# Side-chain changes in a minibinder against a Myroides helical protein

A tryptophan flanked by leucine, methionine and glutamate marks the mostly helical site examined on the target, the 23S rRNA-intervening sequence protein from Myroides. All structures and outcomes below were computed, and none was confirmed by experiment.

Target sequence, possibly a single domain: MLKKEPKKTLEAWEKAMDLVTYLYKESVVDQSSDHADLIAHIRERVLKIPLSIELSTFENCILSDQLESTRRECALLHTCLMLAKDLGVLEEEIIDTLIERIETVNELVSGLIEEEENEWDKLLLRI

Starting 65-residue minibinder: NFDLEDYRIMLYQHERYRDDNKELIKEYGGDGFLELMEKSLAVAEAGVARAKKDVEAEKAKEAAQ

Backbone model:
Amino acid sequence: MLKKEPKKTLEAWEKAMDLVTYLYKESVVDQSSDHADLIAHIRERVLKIPLSIELSTFENCILSDQLESTRRECALLHTCLMLAKDLGVLEEEIIDTLIERIETVNELVSGLIEEEENEWDKLLLRI
Amino acid sequence: NFDLEDYRIMLYQHERYRDDNKELIKEYGGDGFLELMEKSLAVAEAGVARAKKDVEAEKAKEAAQ
Repeated sequence: MLKKEPKKTLEAWEKAMDLVTYLYKESVVDQSSDHADLIAHIRERVLKIPLSIELSTFENCILSDQLESTRRECALLHTCLMLAKDLGVLEEEIIDTLIERIETVNELVSGLIEEEENEWDKLLLRI
Repeated sequence: NFDLEDYRIMLYQHERYRDDNKELIKEYGGDGFLELMEKSLAVAEAGVARAKKDVEAEKAKEAAQ
């Protein structure tokens, strides 16, 4: 059976949406700020995370390209947040919370990918 | 693949998330966040529509047997 894990996928989506909401709530900056472009970039990047999780439900392949894209976006966002931390653009407590929420999403997505890889391995062994 | 019930749950949860958070999205989200919510809802709606077609095709296949 090639059915993806719907409950786990929806959980990952919900956590990704919680990450987006928290980031938008805590990242309001004056447009005249020297770092407004970095915040805008971070805001654009975080939106890709829940969307890629949702789009993964449409894939017919066992190994999801969209879930791998989700992990890549989590890593890129983490890097951008470390820069924001170094520049003092956002409070350190906000950055640390964002990173923790990124890790939660990444763990859930990694679990889904691991299940796909196990199923792929089972198919290879039957040959 | 998600079946019809899976996509119906997904659509319901997207609608609830939007409705529960609409004031926060308006206050903090800007056009990008609103666009995400509209895209996400459209994807869930497309999932329901696709799953309905799959159910109707399966029924037609069974009736032909």

The binder presented an N-terminal loop and two helices to the surface around that tryptophan, target Trp13. Each variant was made from, and compared with, the best design up to that point, called the parent sequence.

## 1. F2L and M10Y

Predicted binding went down sharply with F2L and M10Y. In the binder's loop, Phe2 had rested against target Lys4, Pro6, Thr9 and Thr57, while Met10 in helix 1 had touched target Leu10 and Glu54. The variant could not be placed reliably, and the effects of losing one ring and adding another could not be separated.

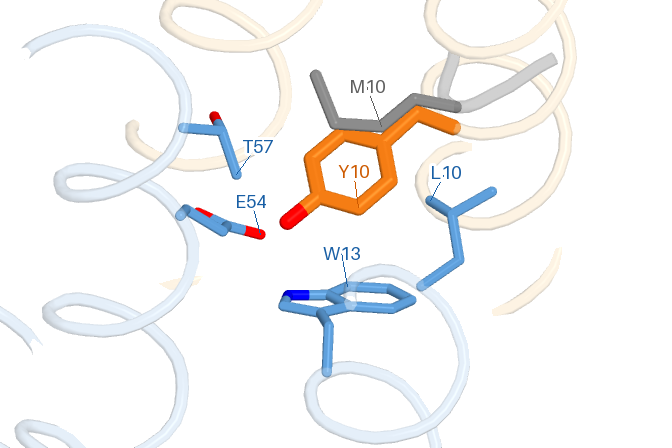
M10Y is shown with target Leu10, Trp13, Glu54 and Thr57, with the old side chain gray, the new one orange and target residues blue. Here and below, any dashes link polar atoms that lie close in one sampled model; only those that persist from model to model count as bonds in the text.

## 2. D6I and Q13S

On this prediction, D6I and Q13S made binding much weaker. In helix 1, binder Asp6 had contacted target Pro6, and binder Gln13 had only grazed target Leu10, Trp13 and Glu14. No dependable pose emerged, and these modest contacts did not explain so large a loss.

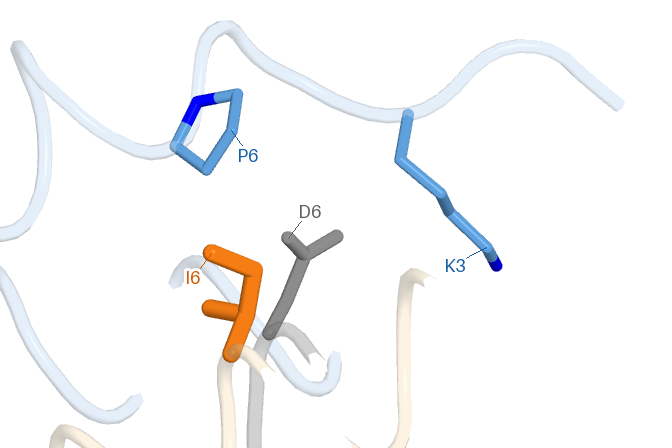
D6I is shown beside target Lys3 and Pro6.

## 3. F2E and Y7H

With F2E and Y7H in place, modelled binding fell. Binder Tyr7, in helix 1, had hydrogen-bonded to target Thr57 and lain against target Phe58, and binder Phe2 had also touched that threonine. The new pose was uncertain, but a carboxylate and a smaller polar ring probably covered this patch less well.

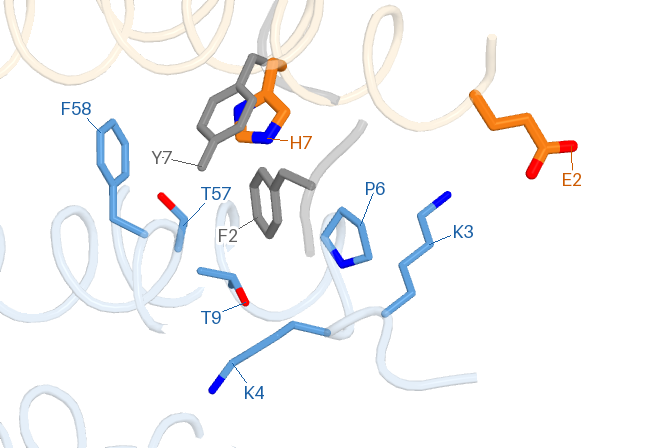
F2E and Y7H are overlaid on the parent pose near target Lys4, Pro6, Thr9, Thr57 and Phe58.

## 4. D6I and A44F

D6I and A44F pushed predicted binding steeply downward. Binder Ala44, in helix 2, had made a backbone hydrogen bond to target Glu54, so a phenyl ring may have lacked room. No reliable pose supported this inference, and the change beside target Pro6, shared with variant 2, could equally have been responsible.

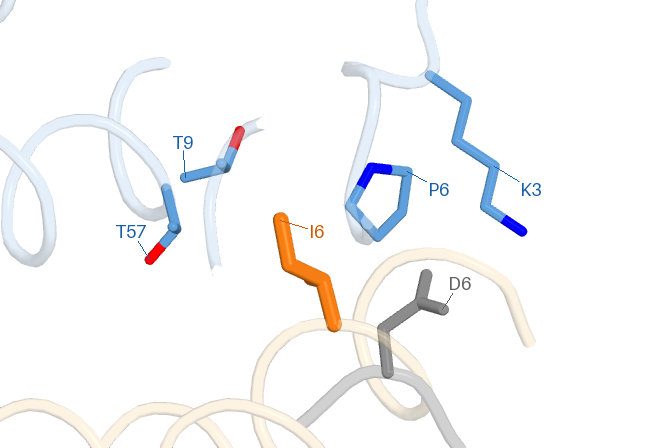
D6I is overlaid on the parent pose near target Lys3, Pro6, Thr9 and Thr57.

## 5. Y17R

The effect of Y17R was a large drop in computed binding. Binder Tyr17, in helix 1, had packed against target Trp13 and Met17 and hydrogen-bonded to target Thr21 and the Met17 backbone. The variant had no trustworthy pose, suggesting that a flexible, charged side chain could not replace a ring that combined packing with polar contacts.

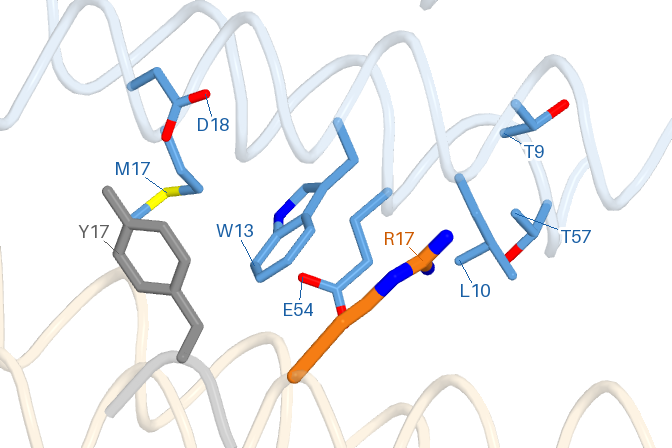
Y17R is overlaid on the parent pose among target residues including Trp13, Met17 and Asp18.

## 6. F2L and Y17F

F2L and Y17F were predicted to make binding weaker. Phenylalanine kept the ring at binder position 17 but lacked a hydroxyl to offer target Thr21, while leucine presented less surface to target Pro6 and Thr9. Either could have mattered, and the binder's placement was unresolved.

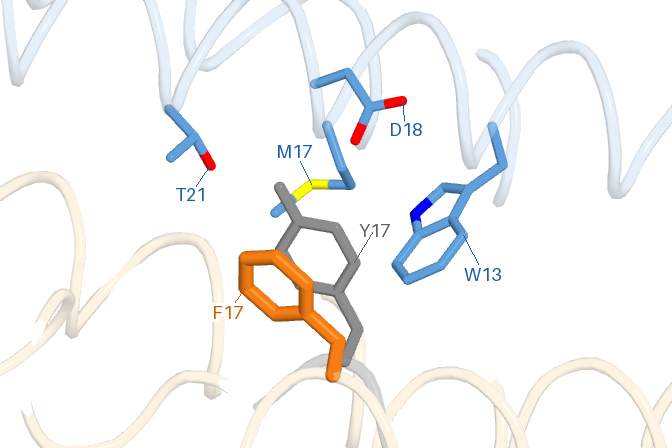
Y17F is overlaid on the parent pose with target Trp13, Met17, Asp18 and Thr21.

## 7. D6E

With D6E in place, predicted binding declined. The longer side chain still touched target Pro6 and added a salt bridge to target Lys3. Elsewhere, binder Tyr17, Tyr28 and Phe33 lost packing against target Trp13, Lys25 and Thr21, respectively, which may have outweighed the new charge pair.

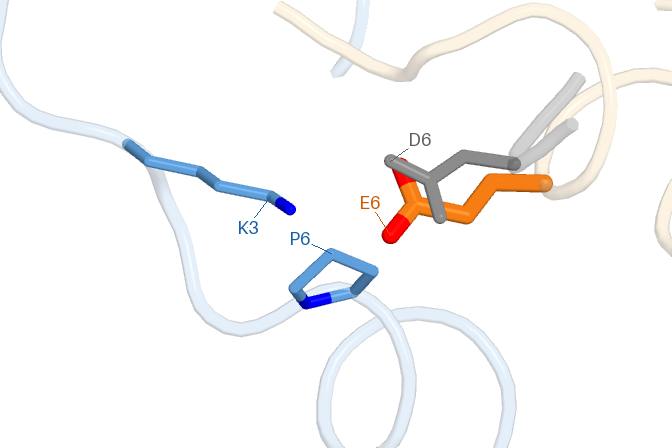
D6E is shown with target Lys3 and Pro6.

## 8. Y7T and H14Q

Y7T and H14Q moved modelled binding downward. Binder Thr7 lacked the tyrosine's hydrogen bonds to target Thr57 and scarcely reached target Phe58. Further along helix 1, Gln14 kept the histidine's contact with target Trp13 and its hydrogen bond to target Glu54, but no longer packed against that glutamate. Losing either ring plausibly loosened the fit.

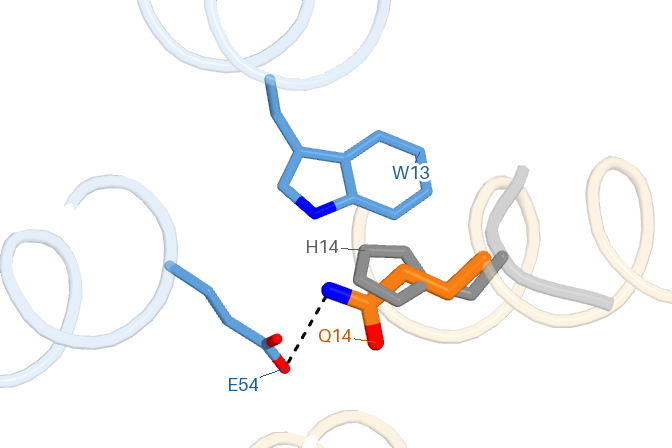
H14Q is shown with target Trp13 and Glu54.

## 9. D6E and L36D

Computed binding went down heavily with D6E and L36D, and no credible pose remained. Binder Leu36, in helix 2, had sat against target Met17, Leu47 and Pro50. Because D6E alone had cost less, the further loss probably came from placing a charge on this nonpolar patch.

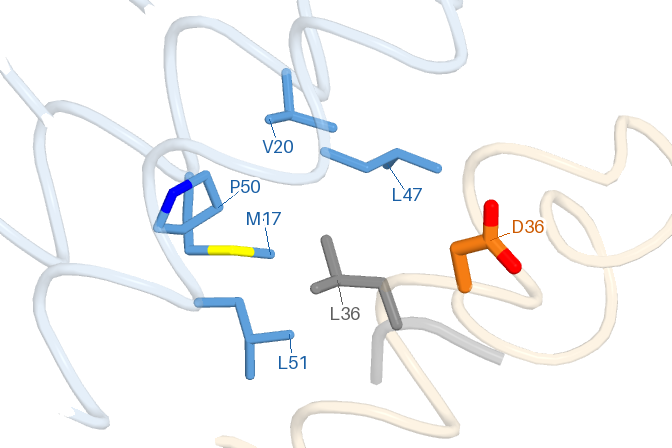
L36D is overlaid on the parent pose with target Met17, Val20, Leu47, Pro50 and Leu51.

## 10. G32E

On this prediction, G32E made binding much stronger. Binder Gly32, in helix 2, had only brushed target Leu47, and the glutamate lay near the like charge of target Glu44, so its own contacts did not explain the gain. Replacing glycine may have steadied the helix. Elsewhere, binder Gln13 and Tyr17 gained hydrogen bonds to the target backbone at Leu10 and Asp18, respectively. This variant replaced the starting design as the parent sequence.

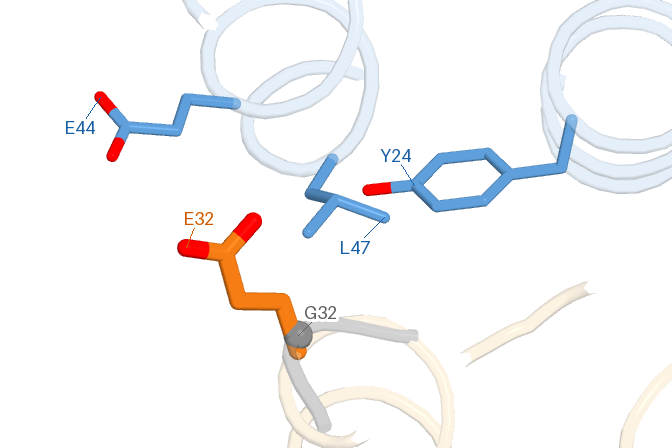
G32E is shown with target Tyr24, Glu44 and Leu47.

## 11. H14L

With H14L in place, predicted binding fell steeply. Leucine still lay against target Trp13 but could not reproduce the histidine's hydrogen bond to target Glu54, and binder Gln13 and Tyr17 lost bonds to the target's Leu10 and Met17 backbone. The target's carboxylate therefore appeared to need a polar partner here.

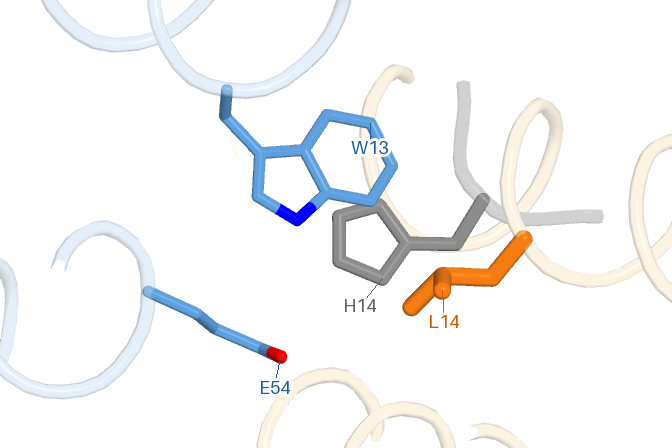
H14L is shown beside target Trp13 and Glu54.

## 12. F2D and A46D

F2D and A46D drove computed binding far downward. Binder Phe2 had covered target Pro6, Thr9, Leu10 and Thr57, whereas aspartate held no lasting contact. In helix 2, Asp46 hardly met target Phe58, against which alanine had packed. Short, charged side chains seemed poorly suited to these surfaces, although neither change was tested alone.

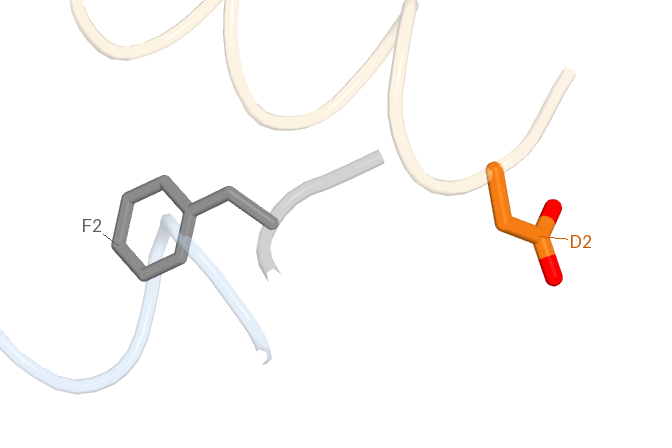
F2D is shown with the parent binder overlaid on the new pose and no target residue near enough to draw.

## 13. S40M and R50E

Predicted binding went up with S40M and R50E, both in helix 2. Binder Met40 traded the serine's hydrogen bond to target Glu54 for packing against target Trp13, Met17, Pro50, Leu51 and Glu54. Binder Glu50 largely gave up the arginine's contact with target Phe58. Filling a mostly nonpolar space with methionine was a plausible explanation, but the gain belonged to the pair, and both changes entered the parent sequence.

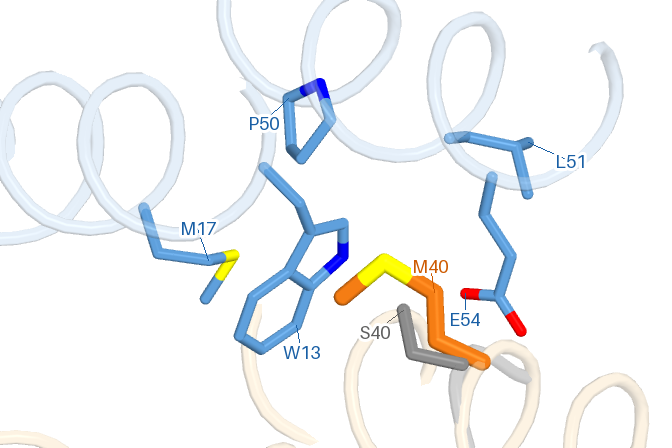
S40M is shown among target Trp13, Met17, Pro50, Leu51 and Glu54.

## 14. L24H and K39Y

L24H and K39Y were predicted to make binding stronger. In helix 1, His24 lost the leucine's contact with target Thr21. In helix 2, Tyr39 lay against target Leu51 as lysine had, perhaps offering it a better nonpolar face. Binder Tyr28 also gained contact with target Tyr24, and the backbone of binder Gly29 bonded to target Arg43. The contributions were not separated, and both changes were carried forward.

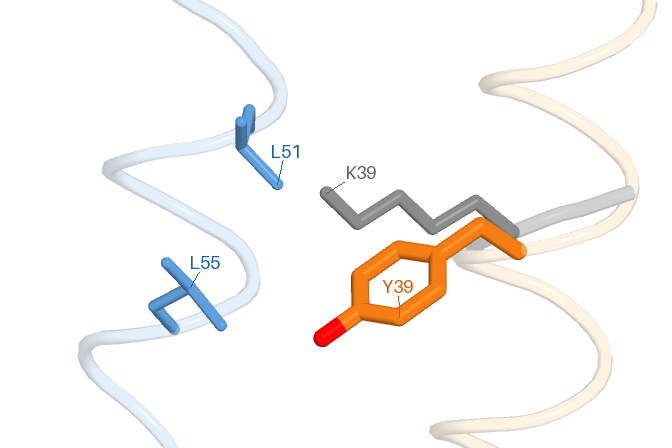
K39Y is shown with target Leu51 and Leu55.

## 15. H24L and F33N

With H24L and F33N in place, modelled binding fell sharply. The restored binder Leu24 touched target Tyr24 and Lys25, whereas histidine had made no stable contact. In helix 2, Phe33 had spanned target Met17, Val20, Thr21, Tyr24 and Leu47. Asparagine hydrogen-bonded to target Tyr24 and touched target Glu44 and Leu47, but probably left too much nonpolar surface uncovered.

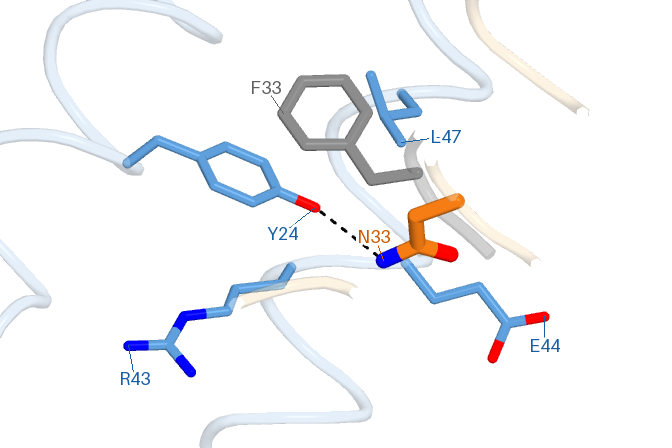
F33N is shown near target Tyr24, Arg43, Glu44 and Leu47, with the parent binder overlaid on the new pose.

## 16. Y17F and F33N

Y17F and F33N pushed predicted binding far downward, and the binder shifted. Binder Phe17 lost the tyrosine's hydrogen bonds and its contact with target Trp13, settling against target Met17, Val20, Tyr24 and Leu47. Binder Asn33 touched only target Glu44. One ring apparently moved into the space vacated by the other, at the expense of its original contacts.

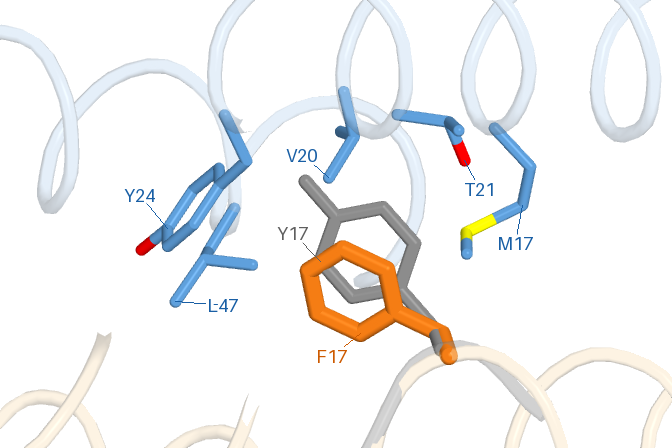
Y17F is shown near target Met17, Val20, Thr21, Tyr24 and Leu47, with the parent binder overlaid on the new pose.

## Final design and preferences of the site

Variant 14 was the best design, with predicted binding far stronger than at the start. It carried L24H, G32E, K39Y, S40M and R50E.

Final sequence: NFDLEDYRIMLYQHERYRDDNKEHIKEYGGDEFLELMEYMLAVAEAGVAEAKKDVEAEKAKEAAQ

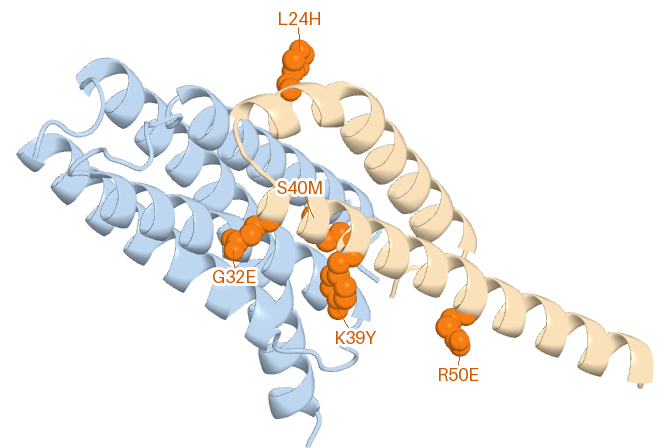
The final complex is shown with the target pale blue, the binder pale orange and side chains that differ from the start as orange spheres.

At the centre of the site, the predictions favored binder Tyr17 and His14, whose rings packed against target Trp13 while their polar groups bonded to target Thr21 and Glu54, respectively. Paired changes suggested, less directly, a preference for large nonpolar side chains at binder positions 33, 36 and 40, over the patch around target Met17 and Leu47. They likewise supported aromatic residues at binder positions 2 and 7, near target Pro6, Thr57 and Phe58. Glutamate was strongly favored over glycine at binder position 32, possibly for helix stability, while binder His24, Tyr39 and Glu50 were supported only within pairs.

The predictions argued against placing charges on these nonpolar patches, shrinking the aromatic side chains that covered them, or removing hydrogen bonding at binder position 14. A new salt bridge or hydrogen bond did not improve modelled binding in the variants that also gave up aromatic packing at positions 7, 17 or 33 of the binder.